Side-chain substitutions in a nanobody designed against YunG

The target is YunG from Sphingomonadales, possibly a single domain of it: MSFSDPIALYHAVKRSWSDETIPGSFDPANPCFNQCAVTALAVHHHFGGDIVKTATKGGTHFYNRIDGRYWDLATDQFDEPIPYDNQPTSTDEAHEHATRAQLEVLLRNIDANR

The starting binder is a nanobody (VHH): QVQLVESGGGLVQPGGSLRLSCAASGFDFSIFRMSWVRQAPGEGFEWVSSISSGGTINDGDSAKGRFTTSRDDAKNTLYLQMSNLQPEDTGVYYCATGFSWNSIDAFLSWGQGTQVTVSS

Predicted structure:
């Protein structure tokens, strides 16, 4: 199952974050908070490409490079622009911050919210 | 399909004001960050401002103190109130949406733009 429209994927992702897709506490008022690693892995699952990272005040922030463009579906957790250093990383490093079980839940929720 | 249509541009004298509008359709406007970008003649694109789905605003250097960004989710419309306009504000103003506050490369959909000309 694939998305060909990144706007449709983003709409589904925003509805899919939950207390089962996050290593900490879920905040319904800020659902993407602490979900950047699991989200980057879900985007990678659907579109391939690379996972990239940048440093923020809250720690390492993960996002995606797809066909030369950079996608940060979890950017709403930040109240202001952050530096996007576009540092290379790996799915293994992202999985240090998001378990496979959390990713599986997010992927199922994304499919359900299509 | 996503459509963004800007309006409200025109010719104004230095010190004048304009209010730009961007009518959005084809997607759920209320959940998307919206942005204003401008392009002066012969220049690259310059990020002007963005507003999150929750109403948080971030302004670029050119907008601070002079431009106010707002949104009306019931009308699917983004606004830019510009005041104290100067000749260097001349350019085409675009409405855009995407996955970043200010990274123009992350903007997925763009309007056709509206011309703002500040000239005496």
């Amino acid at each position: 199952m694939s998305f060909s429209d990144p706007i449709a994927l983003y709409h589904a992702v925003k509805r899919s974050w939950s207390d089962e897709t996050i290593p900490g506490s879920f905040d319904p008022a800020n659902p993407c908070f602490n979900q950047c690693a699991v989200t980057a892995l879900a985007v990678h699952h659907h579109f391939g490409g690379d996972i990239v990272k940048t440093a923020t005040k809250g720690g390492t922030h993960f996002y995606n490079r797809i066909d030369g463009r950079y996608w940060d579906l979890a950017t709403d957790q930040f109240d202001e622009p952050i530096p996007y250093d576009n540092q290379p990383t790996s799915t293994d490093e992202a999985h240090e911050h998001a378990t496979r079980a959390q990713l599986e839940v997010l992927l199922r929720n994304i499919d359900a919210n299509r | 399909q996503v459509q963004l249509v800007e309006s409200g541009g025109g010719l104004v004298q230095p010190g004048g004001s304009l209010r730009l509008s961007c009518a959005a359709s084809g997607f759920d406007f209320s959940i998307f960050r919206m942005s204003w970008v401008r392009q002066a003649p012969g220049e690259g694109f310059e990020w002007v401002s963005s507003i999150s789905s929750g109403g948080t605003i971030n302004d670029g250097d050119s907008a601070k103190g002079r431009f106010t960004t707002s949104r009306d989710d019931a009308k699917n419309t983004l606004y830019l109130q510009m005041s104290n306009l100067q000749p260097e504000d001349t350019g085409v103003y675009y409405c855009a949406t995407g996955f970043s506050w200010n990274s123009i490369d992350a903007f997925l959909s763009w309007g056709q733009g509206t011309q703002v000309t500040v000239s005496s």

The site on the target comprises a helical stretch from P6 to R15 and a segment from R69 to Y84 that passes through strand, short helix and loop. Residues are numbered sequentially along each chain, not by an antibody scheme. All structures and effects on binding reported here come from computation rather than experiment. Each mutant carries one substitution in the binder and is compared with the reference, the best design up to that point. The first reference is the starting nanobody, which the model cannot place on the target with confidence.

(1) In the F99I mutant, altered in CDR3, the predicted association with the target is weaker than in the reference. Isoleucine keeps the position hydrophobic but replaces a flat ring with a branched chain. Neither design is reliably placed, so no contact accounts for the difference, and F99 stays.

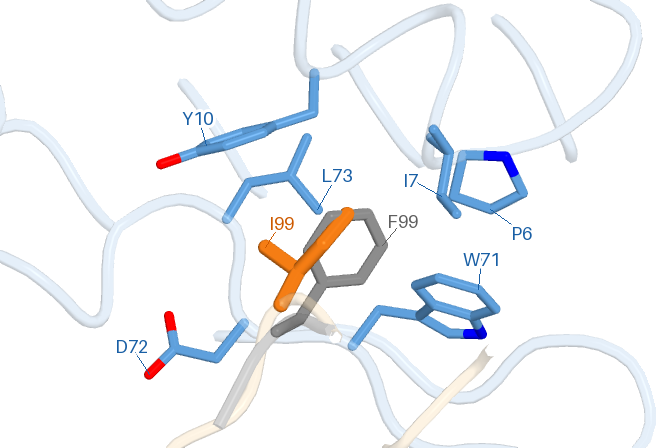
F99I beside target P6, I7, Y10, W71, D72 and L73, with the old side chain gray, the new one orange and target residues blue. Only one of the repeated predictions is pictured each time, with dashes for its possible hydrogen bonds; a bond that most other predictions lack is treated as absent in the text.

(2) The model indicates that F99L weakens the interface. Leucine branches farther from the backbone than isoleucine but likewise lacks the ring. The binding mode remains uncertain, and the substitution is discarded.

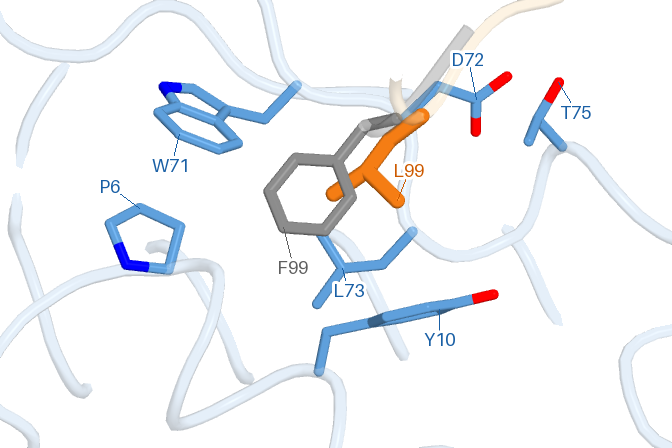
F99L with target P6, Y10, W71, D72, L73 and T75.

(3) F32Y, in CDR1, is expected to impair binding. It adds only a hydroxyl to the ring, but without a dependable model of the complex the cost cannot be traced to a contact. The reference is unchanged.

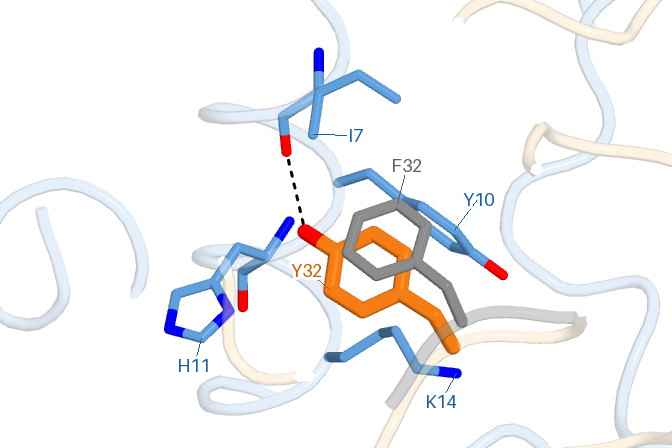
F32Y with target I7, Y10, H11 and K14.

(4) For mutant F32W, predicted affinity roughly matches the reference. The larger indole ring leaves the placement as uncertain as before and is not adopted.

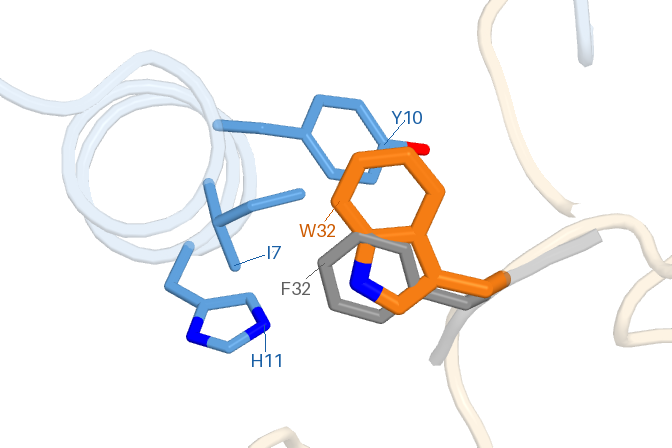
F32W with target I7, Y10 and H11.

(5) In the F99E mutant, the modelled interaction is weaker than in the reference. A negative charge replaces a hydrophobic ring, though the complex is again too uncertain to show what it meets. F99 is retained.

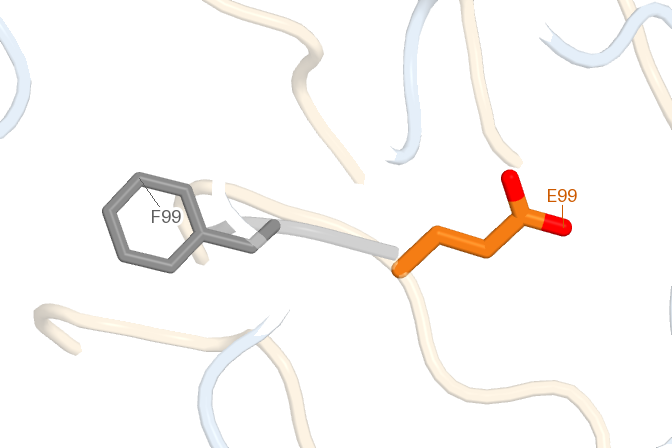
F99E, with the old binder laid onto the new pose and no target residue near enough to draw.

(6) According to the model, F99H weakens the interface. Histidine keeps an aromatic ring, but a smaller and more polar one, so aromaticity alone appears insufficient. No reliable contacts are available to test that inference, and the starting design remains the reference.

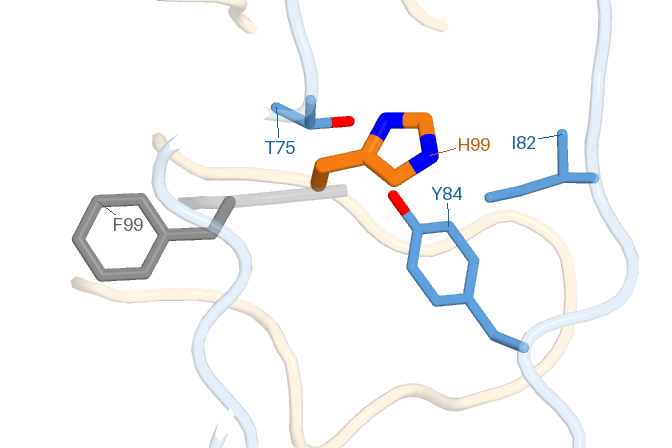
F99H with target T75, I82 and Y84, the old binder laid onto the new pose.

(7) F32L is predicted to improve binding. The nanobody now takes a credible position, with L32 resting against I7 and Y10 of the target helix. An aliphatic chain may fit this hydrophobic surface better than a ring does. Size alone is an unlikely explanation, since tryptophan was tolerated and tyrosine was not. This mutant becomes the reference.

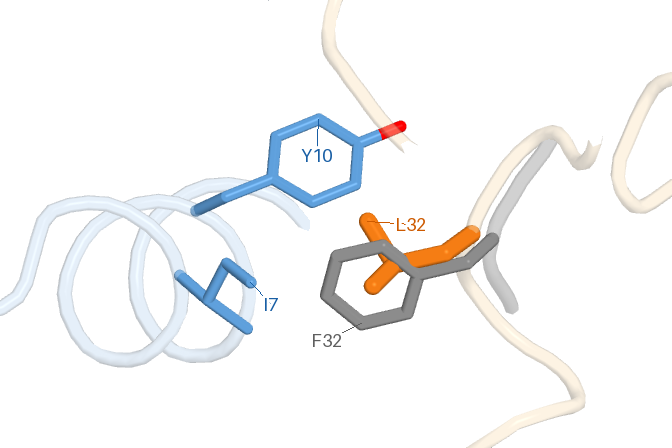
F32L with target I7 and Y10.

(8) For mutant I31D, in CDR1, computed affinity rises relative to the reference. I31 lay against target Y10 and H11, with a backbone hydrogen bond to K14. D31 keeps that bond, adds a backbone bond to Y10, hydrogen-bonds to H11 and rests against H11 and K14. A carboxylate plausibly suits this polar, basic part of the helix better than a hydrocarbon. Elsewhere, binder D28 gains a backbone bond to H11, L32 reaches H11 and R33 meets target T75, while binder F107 loses its backbone bond to target R69. I31D is carried forward.

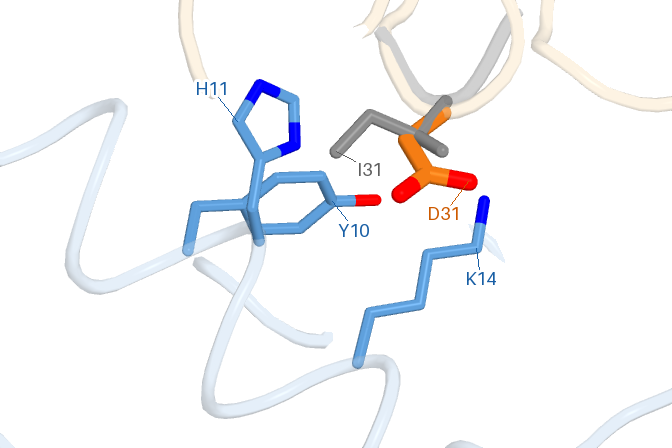
I31D with target Y10, H11 and K14.

(9) In the N58Y mutant, altered in CDR2, predicted binding is weaker than in the reference. N58 hydrogen-bonds to the backbone of target D79 and lies against E80 and P81, whereas tyrosine keeps only the P81 contact. Binder R33 and F99 also lose their interactions with target T75. The ring probably cannot reproduce the short reach of the amide, and N58 is kept.

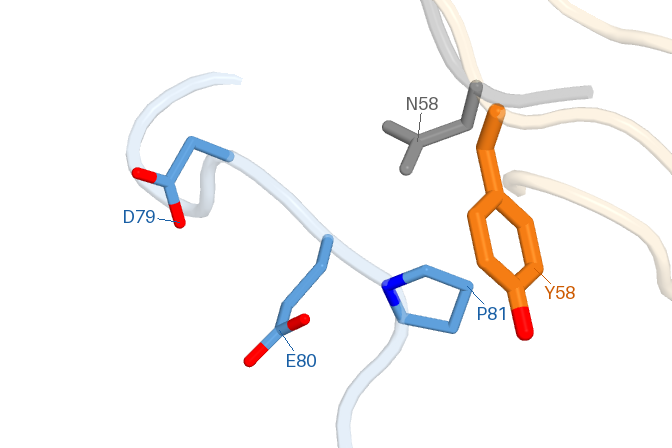
N58Y with target D79, E80 and P81.

(10) The model indicates that F99N greatly weakens the interface. In the reference, F99 sits among target P6, Y10, W71, D72 and L73, and its backbone hydrogen-bonds to T75. With asparagine, the binder can no longer be placed reliably. A small amide seems a poor filling for this largely hydrophobic pocket, and it is rejected.

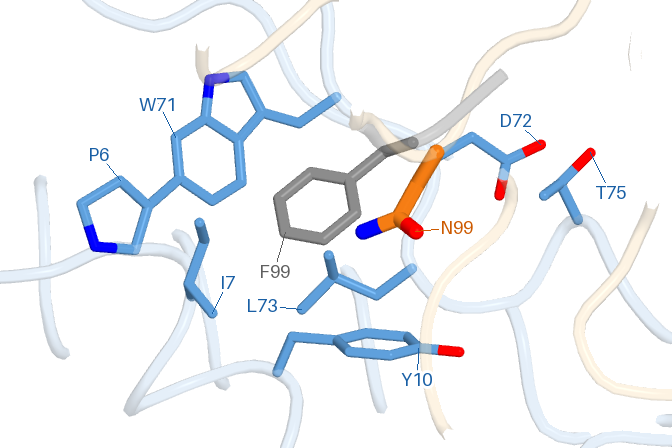
F99N with target P6, I7, Y10, W71, D72, L73 and T75.

(11) F99L, now on the background of F32L and I31D, is expected to impair binding severely. The defined binding mode is again lost. Because leucine is hydrophobic, the result suggests that the pocket also depends on the breadth and flatness of the phenyl ring. F99 stays.

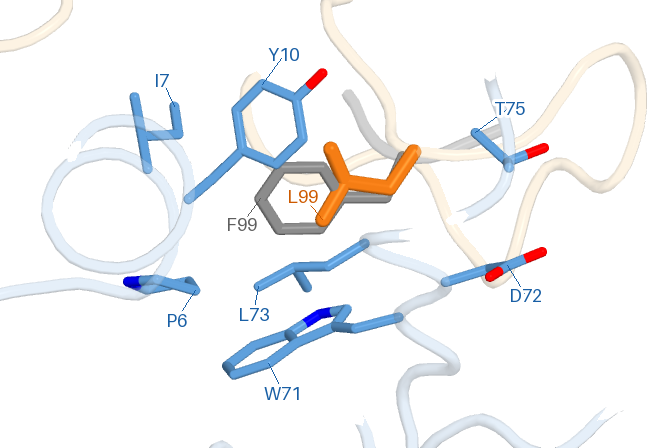
F99L with target P6, I7, Y10, W71, D72, L73 and T75.

(12) For mutant D28I, in CDR1, predicted affinity is far higher than in the reference. The local contacts do not explain this, since both residues lie against target H11 and bond to it through their backbone. The changes occur elsewhere: binder D31 forms a salt bridge with target R15, and F107 recovers its backbone bond to R69. Meanwhile D31 gives up its bond to Y10, and L32 withdraws from I7 and H11. Removing a nearby negative charge may let CDR1 settle with D31 facing R15. D28I joins the reference.

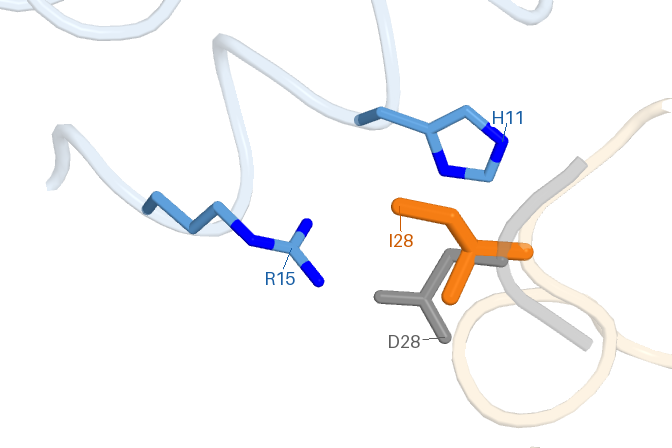
D28I with target H11 and R15.

(13) In the L108W mutant, altered in CDR3, the computed interaction is weaker than in the reference. L108 rests on target P6, I7 and W71. Tryptophan keeps these contacts, extends to D5 and R69, and adds a backbone hydrogen bond to R69. The wider footprint does not explain the decline, though the indole may be awkwardly bulky here. Leucine is retained.

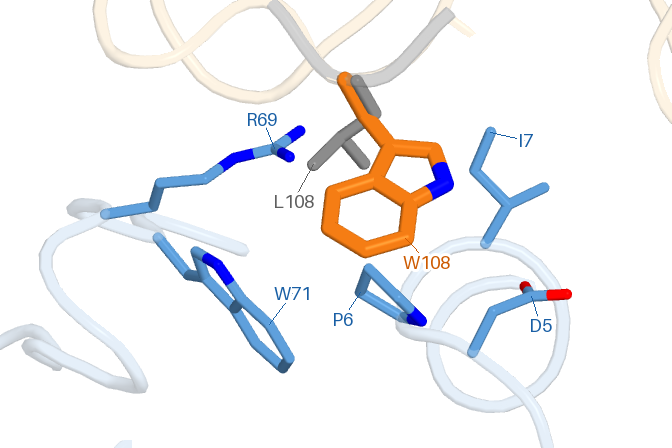
L108W with target D5, P6, I7, R69 and W71.

(14) According to the model, N58Y weakens the interface on the background containing D28I. Tyrosine now touches both target E80 and P81, but the hydrogen bond to the D79 backbone is again absent, as are the T75 interactions of binder R33 and F99. Surface contact apparently does not replace the amide's bond, and the reference stands.

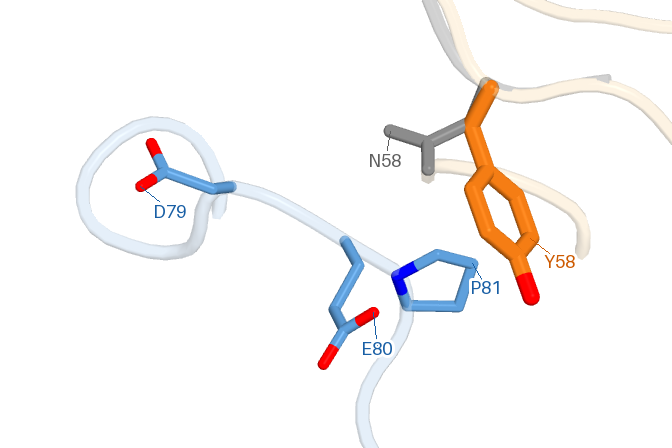
N58Y with target D79, E80 and P81.

(15) F99N, applied to this same reference, is predicted to impair binding greatly. This time the complex is interpretable: N99 touches target W71, D72 and L73 but loses P6, Y10 and the backbone bond to T75. Binder R33 leaves T75, and N58 releases D79 and E80. Renewed contacts of D31 and L32 with the target helix do not compensate. The phenyl ring seems to span both parts of the site as asparagine cannot, and it is kept.

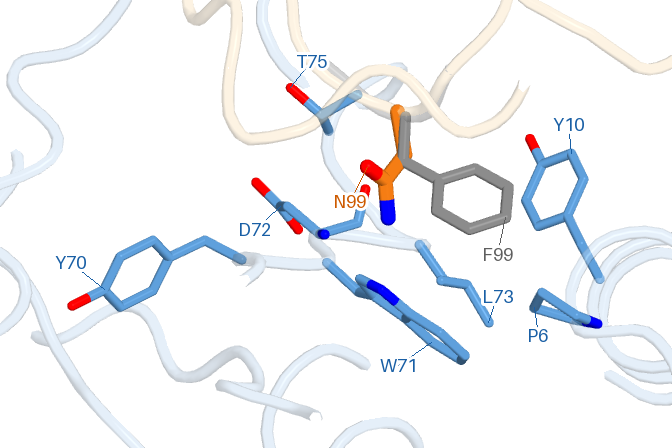
F99N with target P6, Y10, Y70, W71, D72, L73 and T75.

(16) For mutant W101S, in CDR3, modelled affinity is about equal to the reference. W101 covers target T75, D79, E80 and P81 and hydrogen-bonds to the F78 backbone, while serine only grazes T75 and P81. Binder R33 loses T75, and N58 loses E80 but keeps its bond to D79. New bonds may offset these losses: binder D31 regains its backbone bond to Y10, and F99 trades its bond to T75 for one between its own backbone and that of D72. With no net gain, W101 remains.

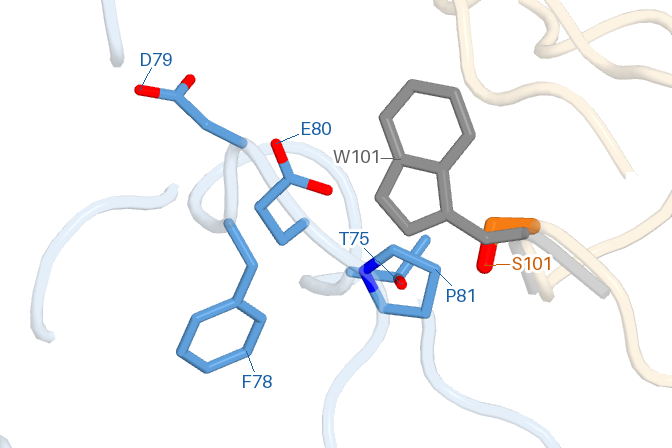
W101S with target T75, F78, D79, E80 and P81.

(17) In the S30G mutant, altered in CDR1, predicted binding is about as strong as in the reference. Both residues make only marginal contact with target K14, so the serine hydroxyl probably contributes little. The substitution is not adopted.

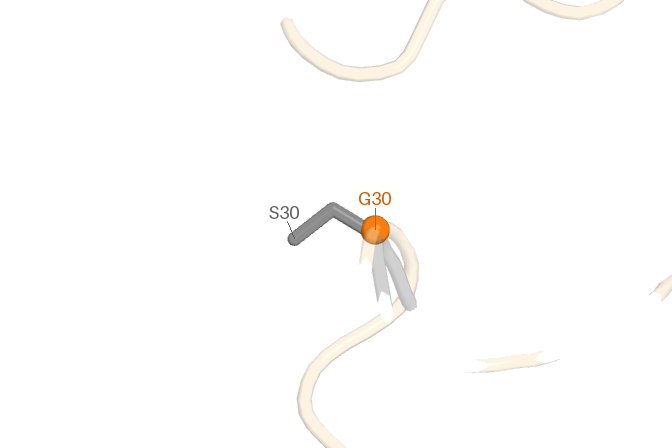
S30G, with no target residue near enough to draw.

(18) The model indicates that F99I weakens the interface of the current reference. Isoleucine still touches target P6, Y10 and L73 and gains a backbone-to-backbone bond with D72, but loses the packing against W71 and D72 and the bond to T75. Binder L32 regains I7, while R33 leaves T75 and N58 releases D79 and E80. The branched chain appears to fill the pocket only in part, and F99 is retained.

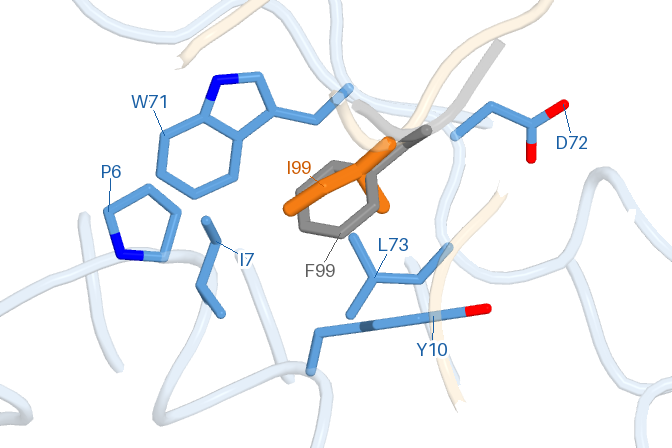
F99I with target P6, I7, Y10, W71, D72 and L73.

The best design overall, from mutant 12, combines D28I, I31D and F32L. It has a confidently modelled interface and is predicted to bind far better than the starting nanobody.

Its sequence is: QVQLVESGGGLVQPGGSLRLSCAASGFIFSDLRMSWVRQAPGEGFEWVSSISSGGTINDGDSAKGRFTTSRDDAKNTLYLQMSNLQPEDTGVYYCATGFSWNSIDAFLSWGQGTQVTVSS

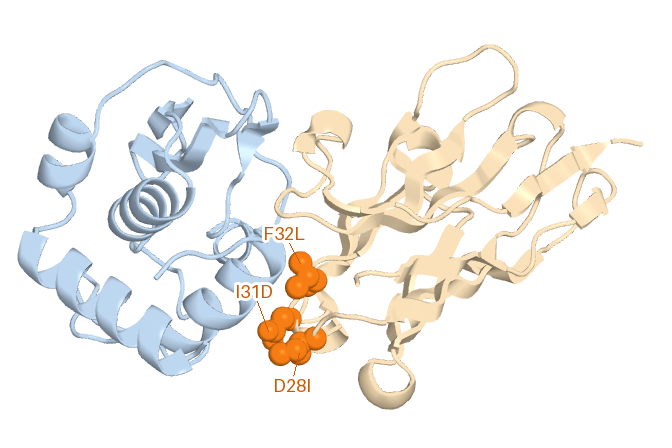
The final complex, with the target pale blue, the binder pale orange and side chains that differ from the start as orange spheres.

For this target, the predictions favor a phenylalanine at binder position 99, filling the pocket of target P6, Y10, W71, D72 and L73. Every aliphatic, polar or charged replacement tried there fares worse. Along the target helix, they favor leucine over an aromatic ring at binder position 32 beside Y10, aspartate at 31 facing H11, K14 and R15, and isoleucine over aspartate at 28. They also favor a small hydrogen-bonding amide at binder position 58, next to the target D79 backbone, and leucine at 108 against target P6, I7 and W71.

Binder R33 and S53 supply modelled polar links to target D76, and S53 also to K14, although neither is tested by substitution. Positions 30 and 101 each tolerate a smaller residue, despite the broad footprint of W101. The predictions argue against removing the phenyl ring at 99, keeping a second acid at 28, or introducing tyrosine at 32 or 58 or tryptophan at 108. More contact does not by itself mean stronger predicted binding.